# A nanobody against S-adenosylmethionine tRNA ribosyltransferase

A lysine, long and positively charged, projects from the first helix of the target, beside a run of alanines that ends in a short loop. This site belongs to a bacterial S-adenosylmethionine tRNA ribosyltransferase, of which the sequence below may be a single domain. All structures and binding outcomes described here were computer predictions, not measurements.

Target: MNDPRLKLKNAIRTLLDERGDGKTICPSEAARAAAGSDKRGDWEPLMPTVREAAVALAASGEIVITQQGEPVDGRTARGPIRLRRS

Starting nanobody: QVQLVESGGGLAQAGGSLRLSCAASGRTSDINNVAWFRQPPGKEREFVAAGSLLTDNTYYADSVKGRFTISRDNAKNTVYLQMNSLKPEDTAVYYCAAWVGIITTRSEDWTYWGQGTQVTVSS

The two are predicted to dock like this:
Amino acid sequence: MNDPRLKLKNAIRTLLDERGDGKTICPSEAARAAAGSDKRGDWEPLMPTVREAAVALAASGEIVITQQGEPVDGRTARGPIRLRRS
Amino acid sequence: QVQLVESGGGLAQAGGSLRLSCAASGRTSDINNVAWFRQPPGKEREFVAAGSLLTDNTYYADSVKGRFTISRDNAKNTVYLQMNSLKPEDTAVYYCAAWVGIITTRSEDWTYWGQGTQVTVSS
Repeated sequence: MNDPRLKLKNAIRTLLDERGDGKTICPSEAARAAAGSDKRGDWEPLMPTVREAAVALAASGEIVITQQGEPVDGRTARGPIRLRRS
Repeated sequence: QVQLVESGGGLAQAGGSLRLSCAASGRTSDINNVAWFRQPPGKEREFVAAGSLLTDNTYYADSVKGRFTISRDNAKNTVYLQMNSLKPEDTAVYYCAAWVGIITTRSEDWTYWGQGTQVTVSS
């Protein structure tokens, strides 16, 4: 199985579960996990796909995409976002 | 739930080669990175090599760099460890491990483990 979008959706789910209820992650945490690396050049290319995965999870109601603690529309929000369980 | 099964271990002469396989089954979308660890006789488990299942990123312990190569076949859900120029100190039980997180050398970070395959290198 080599579907990057599914892997990144599952990375988001697992990282949020490990972080705990009410806590957030940034999208780069999922990118780093999938790349196996904290080196920017290794994970940064995955960021567009992580965003797509986050938008899909938010559309299904599994997560909330936030800025400064407030829910935002991940399709239109600009600037850094956070992800948390719904 | 991911199951990992190692194969390809056995007896080799010093200077010889072996290729280990790690076949993954189950919810393989739940893992991002695979590592090989080994446990030499009477010693603690130690990191050997690791690779991303999504990118080309690979990492090697200094003791195996240049001799061992990790690779994968995503269509077969299998990760390989090609071991060349084998030495008696490579004698160990080799374990495949996988998880969702980044590659680390700490065995306790990794979630899923195979049963291990014995590699014995005689002088």

Residues are numbered sequentially along each chain, not by an antibody scheme. Initially, the nanobody's CDR1 loop hydrogen-bonded to target Lys7 and Asn10, CDR2 lay along target Ala34 to Ser37, and CDR3 reached target Ala11, Thr14, Gly36 and Asp38. Each variant was built on the best design so far, called the template, and compared with it. Mutated residues always belong to the nanobody.

## Around the target's alanine run

The first variant had tryptophan in place of both Leu53 and Thr55, leucine in place of Tyr59, and aspartate in place of Ile102. The old residues had, respectively, grazed target Lys7, rested on Ala35, hydrogen-bonded to Ser37, and covered Gly36 and Asp38. Versus the template, the variant was predicted to bind worse. It could not be placed reliably on the target. Added bulk or a negative charge near target Asp38 might have been responsible, but no mutation was isolated.

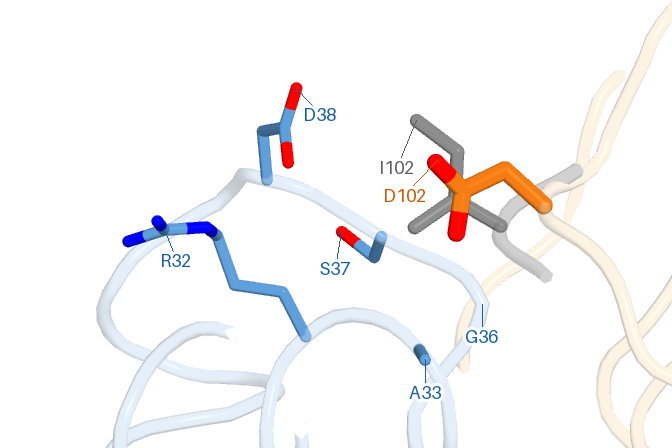
Aspartate in place of Ile102 near target Gly36 and Asp38, with the old side chain gray, the new one orange and target residues blue. These views use one predicted model apiece and draw its polar contacts as dashes; the text goes by what most predictions agree on, which may be fewer bonds.

Serine in place of Tyr59 was then tried alone, removing the CDR2 ring whose hydroxyl had reached target Ser37. Against the template, this variant likely won on binding. Ser59 made no lasting contact, but nanobody Thr55 gained a hydrogen bond to the backbone of target Ala35. Shedding the ring may have let CDR2 settle more favorably. Ser59 was carried forward.

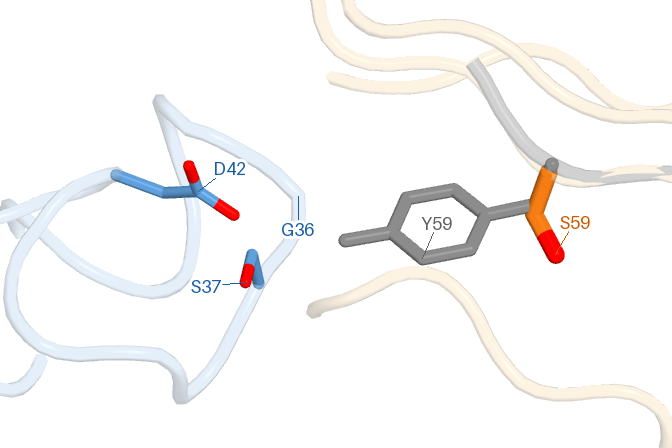
Serine in place of Tyr59, with target Gly36, Ser37 and Asp42.

Alanine in place of Asn32 shortened a CDR1 side chain that had rested against target Ala33 and Ala34. The mutation reduced predicted affinity and was set aside. Ala32 only brushed those residues, and although nanobody Val100 reached target Leu15, Ser29 lost its backbone hydrogen bond to target Asn10. In this setting, the smaller residue may have left CDR1 less well seated.

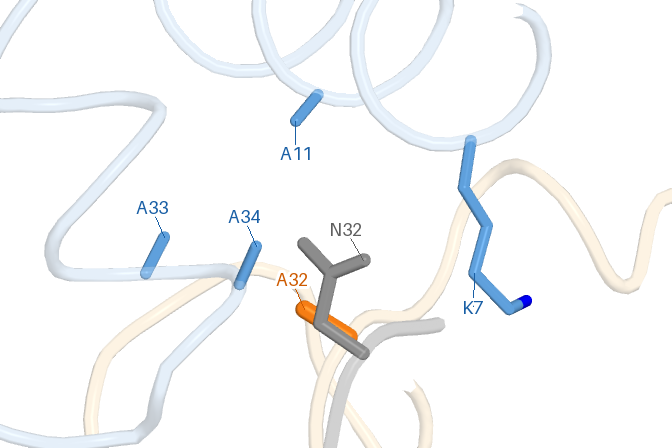
Alanine in place of Asn32, beside target Ala33 and Ala34.

Another variant combined aspartate in place of Asn32, leucine in place of Ser52 and of Ile103, and phenylalanine in place of Leu53. Asn32 had met the target's alanines, Ser52 and Ile103 had hydrogen-bonded to its backbone at Ala34 and Gly36, and Leu53 had skimmed its Asn2 and Lys7. Predicted affinity turned out far lower. No dependable complex emerged, so the cost of putting a charge against alanines could not be separated from that of the other mutations.

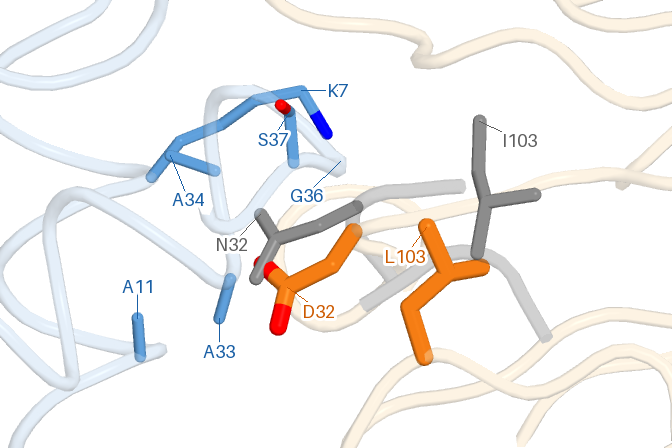
Aspartate in place of Asn32 and leucine in place of Ile103, laid onto the template's pose near target Ala33, Ala34 and Gly36.

Next came asparagine in place of Ser29, valine in place of Ile31, and alanine in place of both Leu54 and Gly101. Ser29 had hydrogen-bonded to target Asn10 and the Ile31 backbone to target Lys7, while Leu54 had touched target Pro4 and Leu46, and Gly101 had grazed target Ala33. With these mutations, the target was expected to find the nanobody a looser partner. The binding geometry was uncertain, leaving the cause unresolved.

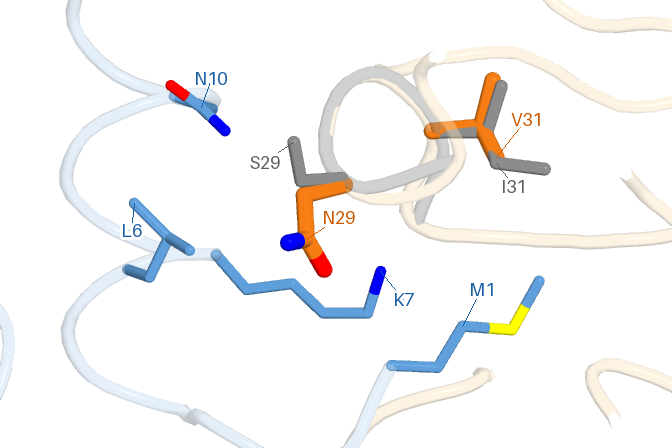
Asparagine in place of Ser29 and valine in place of Ile31, near target Leu6, Lys7 and Asn10.

A further variant carried glutamine in place of Asp30, alanine in place of Asn32, and valine in place of both Thr55 and Asn57. Asp30 had by now only skimmed target Asn10, Asn32 had met target Ala33 and Ala34, and both CDR2 residues had hydrogen-bonded to the backbone of target Ala35. Versus the template, it was predicted to bind better, and all four mutations were kept.

The two bonds to target Ala35 vanished, as did the one from nanobody Ile103 to target Gly36. Instead, Val55 lay against target Ala35 and Leu46, Val57 against Ser37 and Asp42, and Ala32 against Ala34, while Gln30 stayed peripheral. Nanobody Leu54 also gained contact with target Lys7 and Ala34. Closer nonpolar fitting may have outweighed the lost bonds, though no single mutation could be credited. Ala32, unfavorable alone, was at least tolerated in this company.

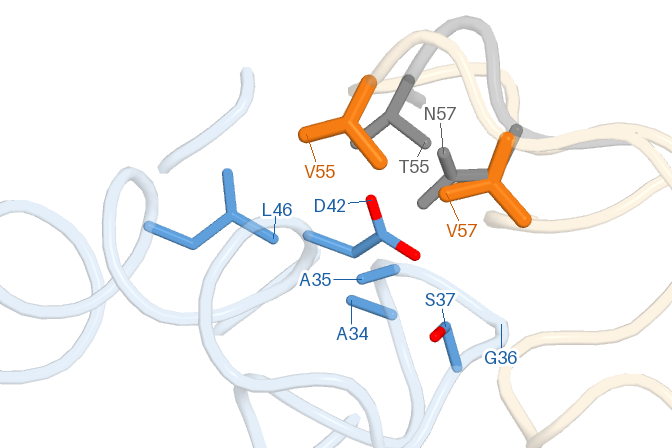
Valine in place of both Asn57 and Thr55, with target Ala35, Ser37, Asp42 and Leu46.

## CDR3 between the target's helices and loop

Leucine in place of Ile103 moved the branch point of a side chain lying over target Gly36. Against the template, the variant likely lost on binding. Leu103 touched the same glycine, so the contacts did not explain the difference, and isoleucine stayed.

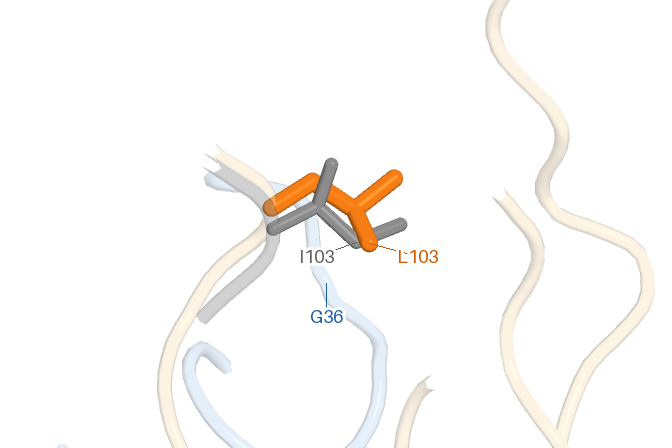
Leucine in place of Ile103, over target Gly36.

Serine in place of Gly101 added a small side chain where the loop had made only glancing contact with target Ala33. The mutation greatly enhanced predicted affinity and entered the template. Ser101 formed a backbone-to-backbone hydrogen bond with that alanine. Nanobody Val100 now touched it too, although Ile102 no longer did, while Trp99 reached target Thr14 and Leu53 reached target Met1. Because the new bond did not use the hydroxyl, serine may have worked by favoring a suitable loop shape over glycine's many alternatives.

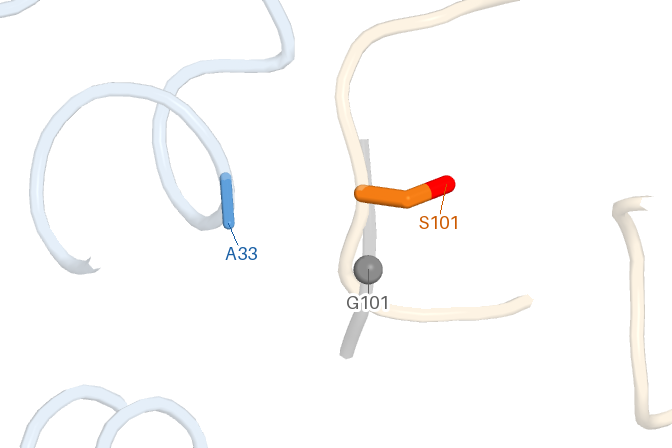
Serine in place of Gly101, next to target Ala33.

Isoleucine in place of Trp99 removed the broad ring resting on target Thr14. Computed affinity turned out far lower. Ile99 found no consistent contact, and both Val100 and Ser101 lost their hold on target Ala33. The tryptophan, which was retained, probably supported the neighboring stretch of CDR3 as well as touching the target.

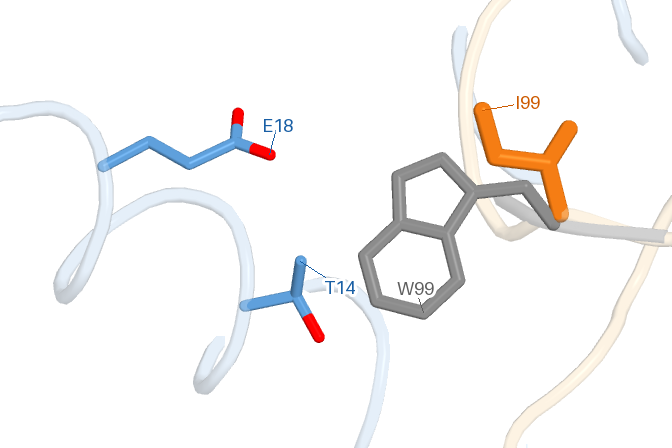
Isoleucine in place of Trp99, near target Thr14 and Glu18.

## Along the target's first helix and across the site

Phenylalanine in place of Leu53 enlarged the CDR2 residue lying against target Met1. The target was expected to find this nanobody a far looser partner. Phe53 merely brushed target Asn2 and Lys7, and the nanobody's framework residue Asn74 also lost Met1. A rigid ring seemed to suit this corner poorly, consistent with the earlier combinations that had aromatic residues here.

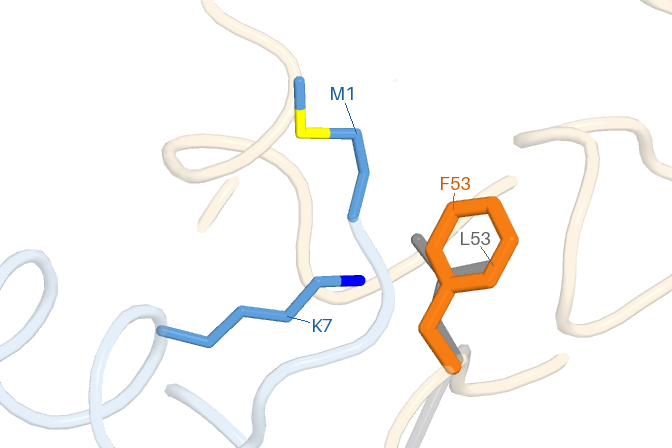
Phenylalanine in place of Leu53, with target Met1 and Lys7.

The following variant had alanine in place of Ser29, glutamine in place of Ile31, methionine in place of Leu54, and glutamate in place of Val55. The CDR1 pair had hydrogen-bonded to target Asn10 and Lys7, and the CDR2 pair had covered target Pro4, Lys7, Ala34, Ala35 and Leu46. Versus the template, it was predicted to bind far worse.

The nanobody shifted on the target. Glu55 formed a salt bridge with target Lys7, Met54 made broader contact, and Gln31 touched target Asn10. However, Ala29 lost contact, the backbone bonds from nanobody positions 28 and 31 to target Lys7 disappeared, and nanobody Arg27 approached the like charge of target Arg13. The attractive new contacts apparently could not repay the disruption of CDR1.

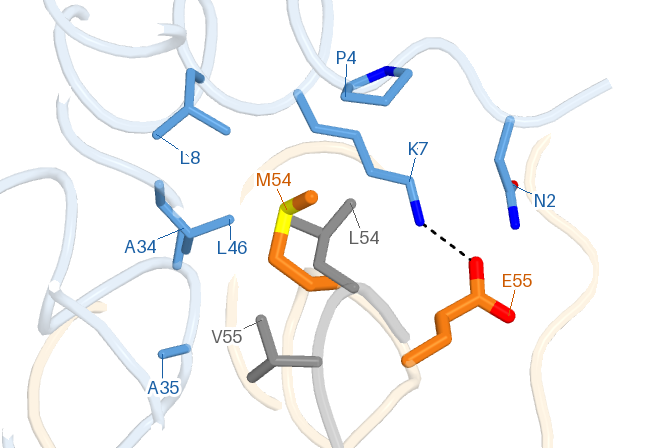
Methionine in place of Leu54 and glutamate in place of Val55, around target Pro4, Lys7, Ala34 and Leu46.

Isoleucine in place of Val100 added one carbon to a CDR3 residue touching target Ala11, Thr14 and Ala33. Against the template, it likely tied on binding, so valine remained. Ile100 kept the first two contacts but not the third, and nanobody Ile102 lost target Asp38. The position seemed to accept the extra bulk without profiting from it.

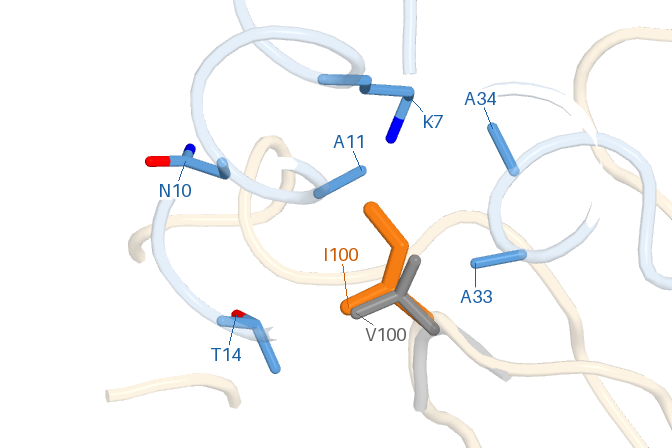
Isoleucine in place of Val100, among target Ala11, Thr14 and Ala33.

Methionine in place of Val57 lengthened the side chain facing target Ser37 and Asp42. The mutation reduced predicted affinity and was not kept. Met57 exchanged target Ser37 for Gly36, and nanobody Asn33 gained a hydrogen bond to that glycine's backbone. These contacts offered no clear explanation, though ordering a flexible side chain may have carried a cost.

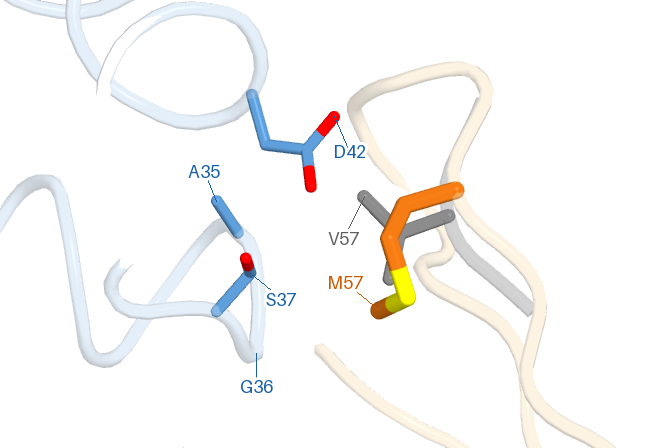
Methionine in place of Val57, near target Gly36, Ser37 and Asp42.

Phenylalanine in place of Leu54 put a ring where leucine had nestled among target Pro4, Lys7 and Ala34. Modelled affinity turned out far lower. No trustworthy arrangement of the complex was found. The space between the two target helices may have been too confined for the ring.

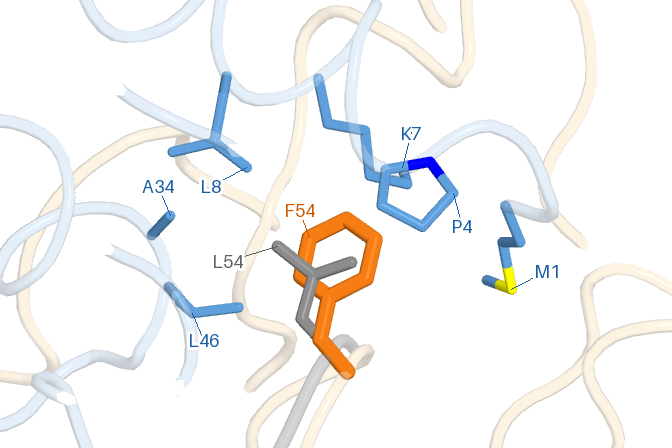
Phenylalanine in place of Leu54, laid onto the template's pose among target Pro4, Lys7 and Ala34.

Phenylalanine in place of Ser29 replaced a residue that had touched target Leu6 and bonded to target Asn10 through both backbone and hydroxyl. The target was expected to find this variant a far looser partner. Phe29 touched both residues but made neither hydrogen bond, and CDR3 lost contacts with target Ala33 and Asp38. Nonpolar surface apparently could not substitute for serine's small, polar fit.

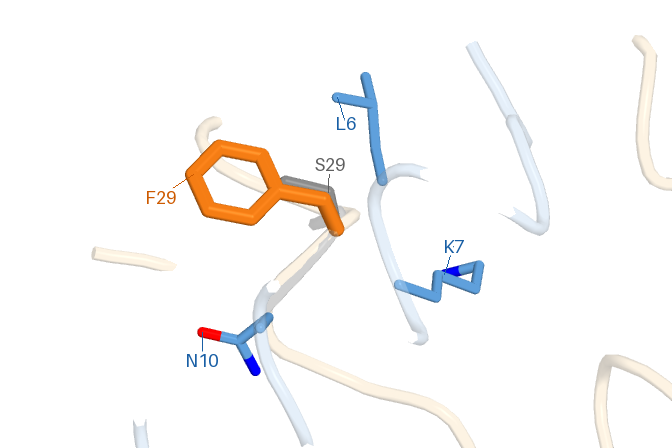
Phenylalanine in place of Ser29, against target Leu6 and Asn10.

Another combination placed aspartate in place of Ser29, tyrosine in place of Leu54, glycine in place of Val57, and glutamate in place of Trp99. The old residues had engaged target Asn10, Pro4, Ser37 and Thr14, respectively, among others. Versus the template, predicted binding was far worse. No reliable complex was obtained, and although three of these positions had been very sensitive to single mutations, the blame could not be apportioned.

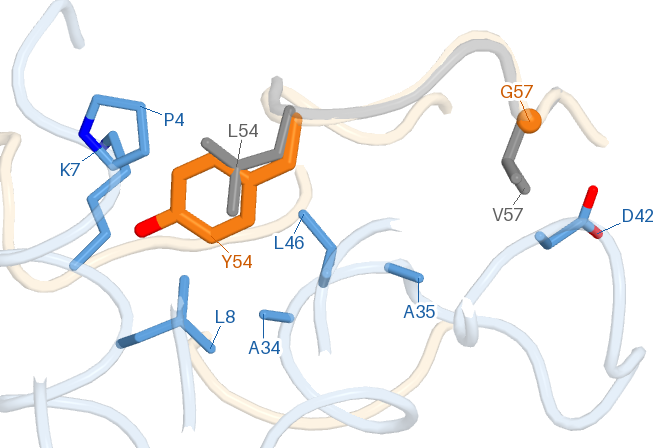
Tyrosine in place of Leu54 and glycine in place of Val57, laid onto the template's pose near target Pro4, Lys7 and Asp42.

Tyrosine in place of Gln30 and tryptophan in place of Ile31 were combined with isoleucine in place of Val55 and asparagine in place of Val57. Gln30 had skimmed target Asn10, the Ile31 backbone had bonded to target Lys7, and the valines had covered target Ala35, Leu46, Ser37 and Asp42. Against the template, this variant likely lost on binding by a wide margin. Its position on the target was unresolved. Two adjacent rings might have crowded CDR1, but neither was tested alone.

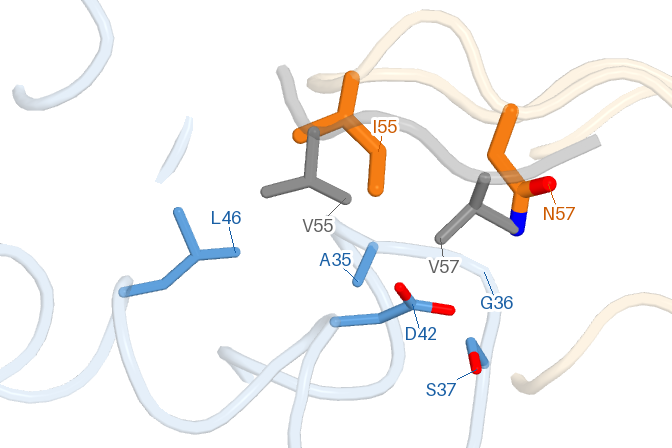
Asparagine in place of Val57 and isoleucine in place of Val55, with target Ala35, Ser37, Asp42 and Leu46.

## The assembled interface

The best design was the template that acquired Ser101, and it also carried Gln30, Ala32, Val55, Val57 and Ser59. Its interface was modelled with confidence, and it was predicted to bind far better than the starting nanobody.

Final nanobody: QVQLVESGGGLAQAGGSLRLSCAASGRTSQIANVAWFRQPPGKEREFVAAGSLLVDVTSYADSVKGRFTISRDNAKNTVYLQMNSLKPEDTAVYYCAAWVSIITTRSEDWTYWGQGTQVTVSS

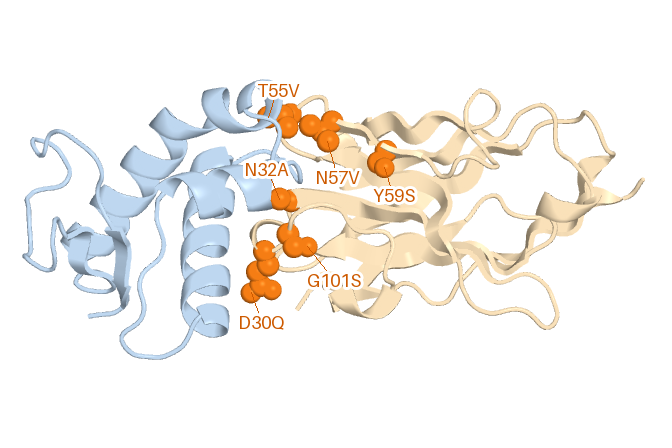
The whole final complex, with the target pale blue, the nanobody pale orange and side chains that differ from the start as orange spheres.

The predictions favored a binder that followed this target's surface closely. In CDR1, that meant small, polar Ser29 at target Asn10, with the backbones of Thr28 and Ile31 bonded to target Lys7. In CDR2, it meant leucines at 53 and 54 against the target's amino-terminal end, a small residue at 59, and compact valines at 55 and 57, although these two were gained only within a group. In CDR3, it meant broad Trp99 over target Thr14, valine or isoleucine at 100, Ser101 backbone-bonded to target Ala33, and isoleucines at 102 and 103 along the target's loop.

The predictions disfavored phenylalanine at nanobody positions 29, 53 or 54, isoleucine at 99, methionine at 57 and leucine at 103. Every combination that introduced an acidic residue also fared worse, although charge was never tested alone. Above all, they favored preserving the hydrogen bonds to target Lys7, Asn10 and Ala33 over adding bulk or a salt bridge.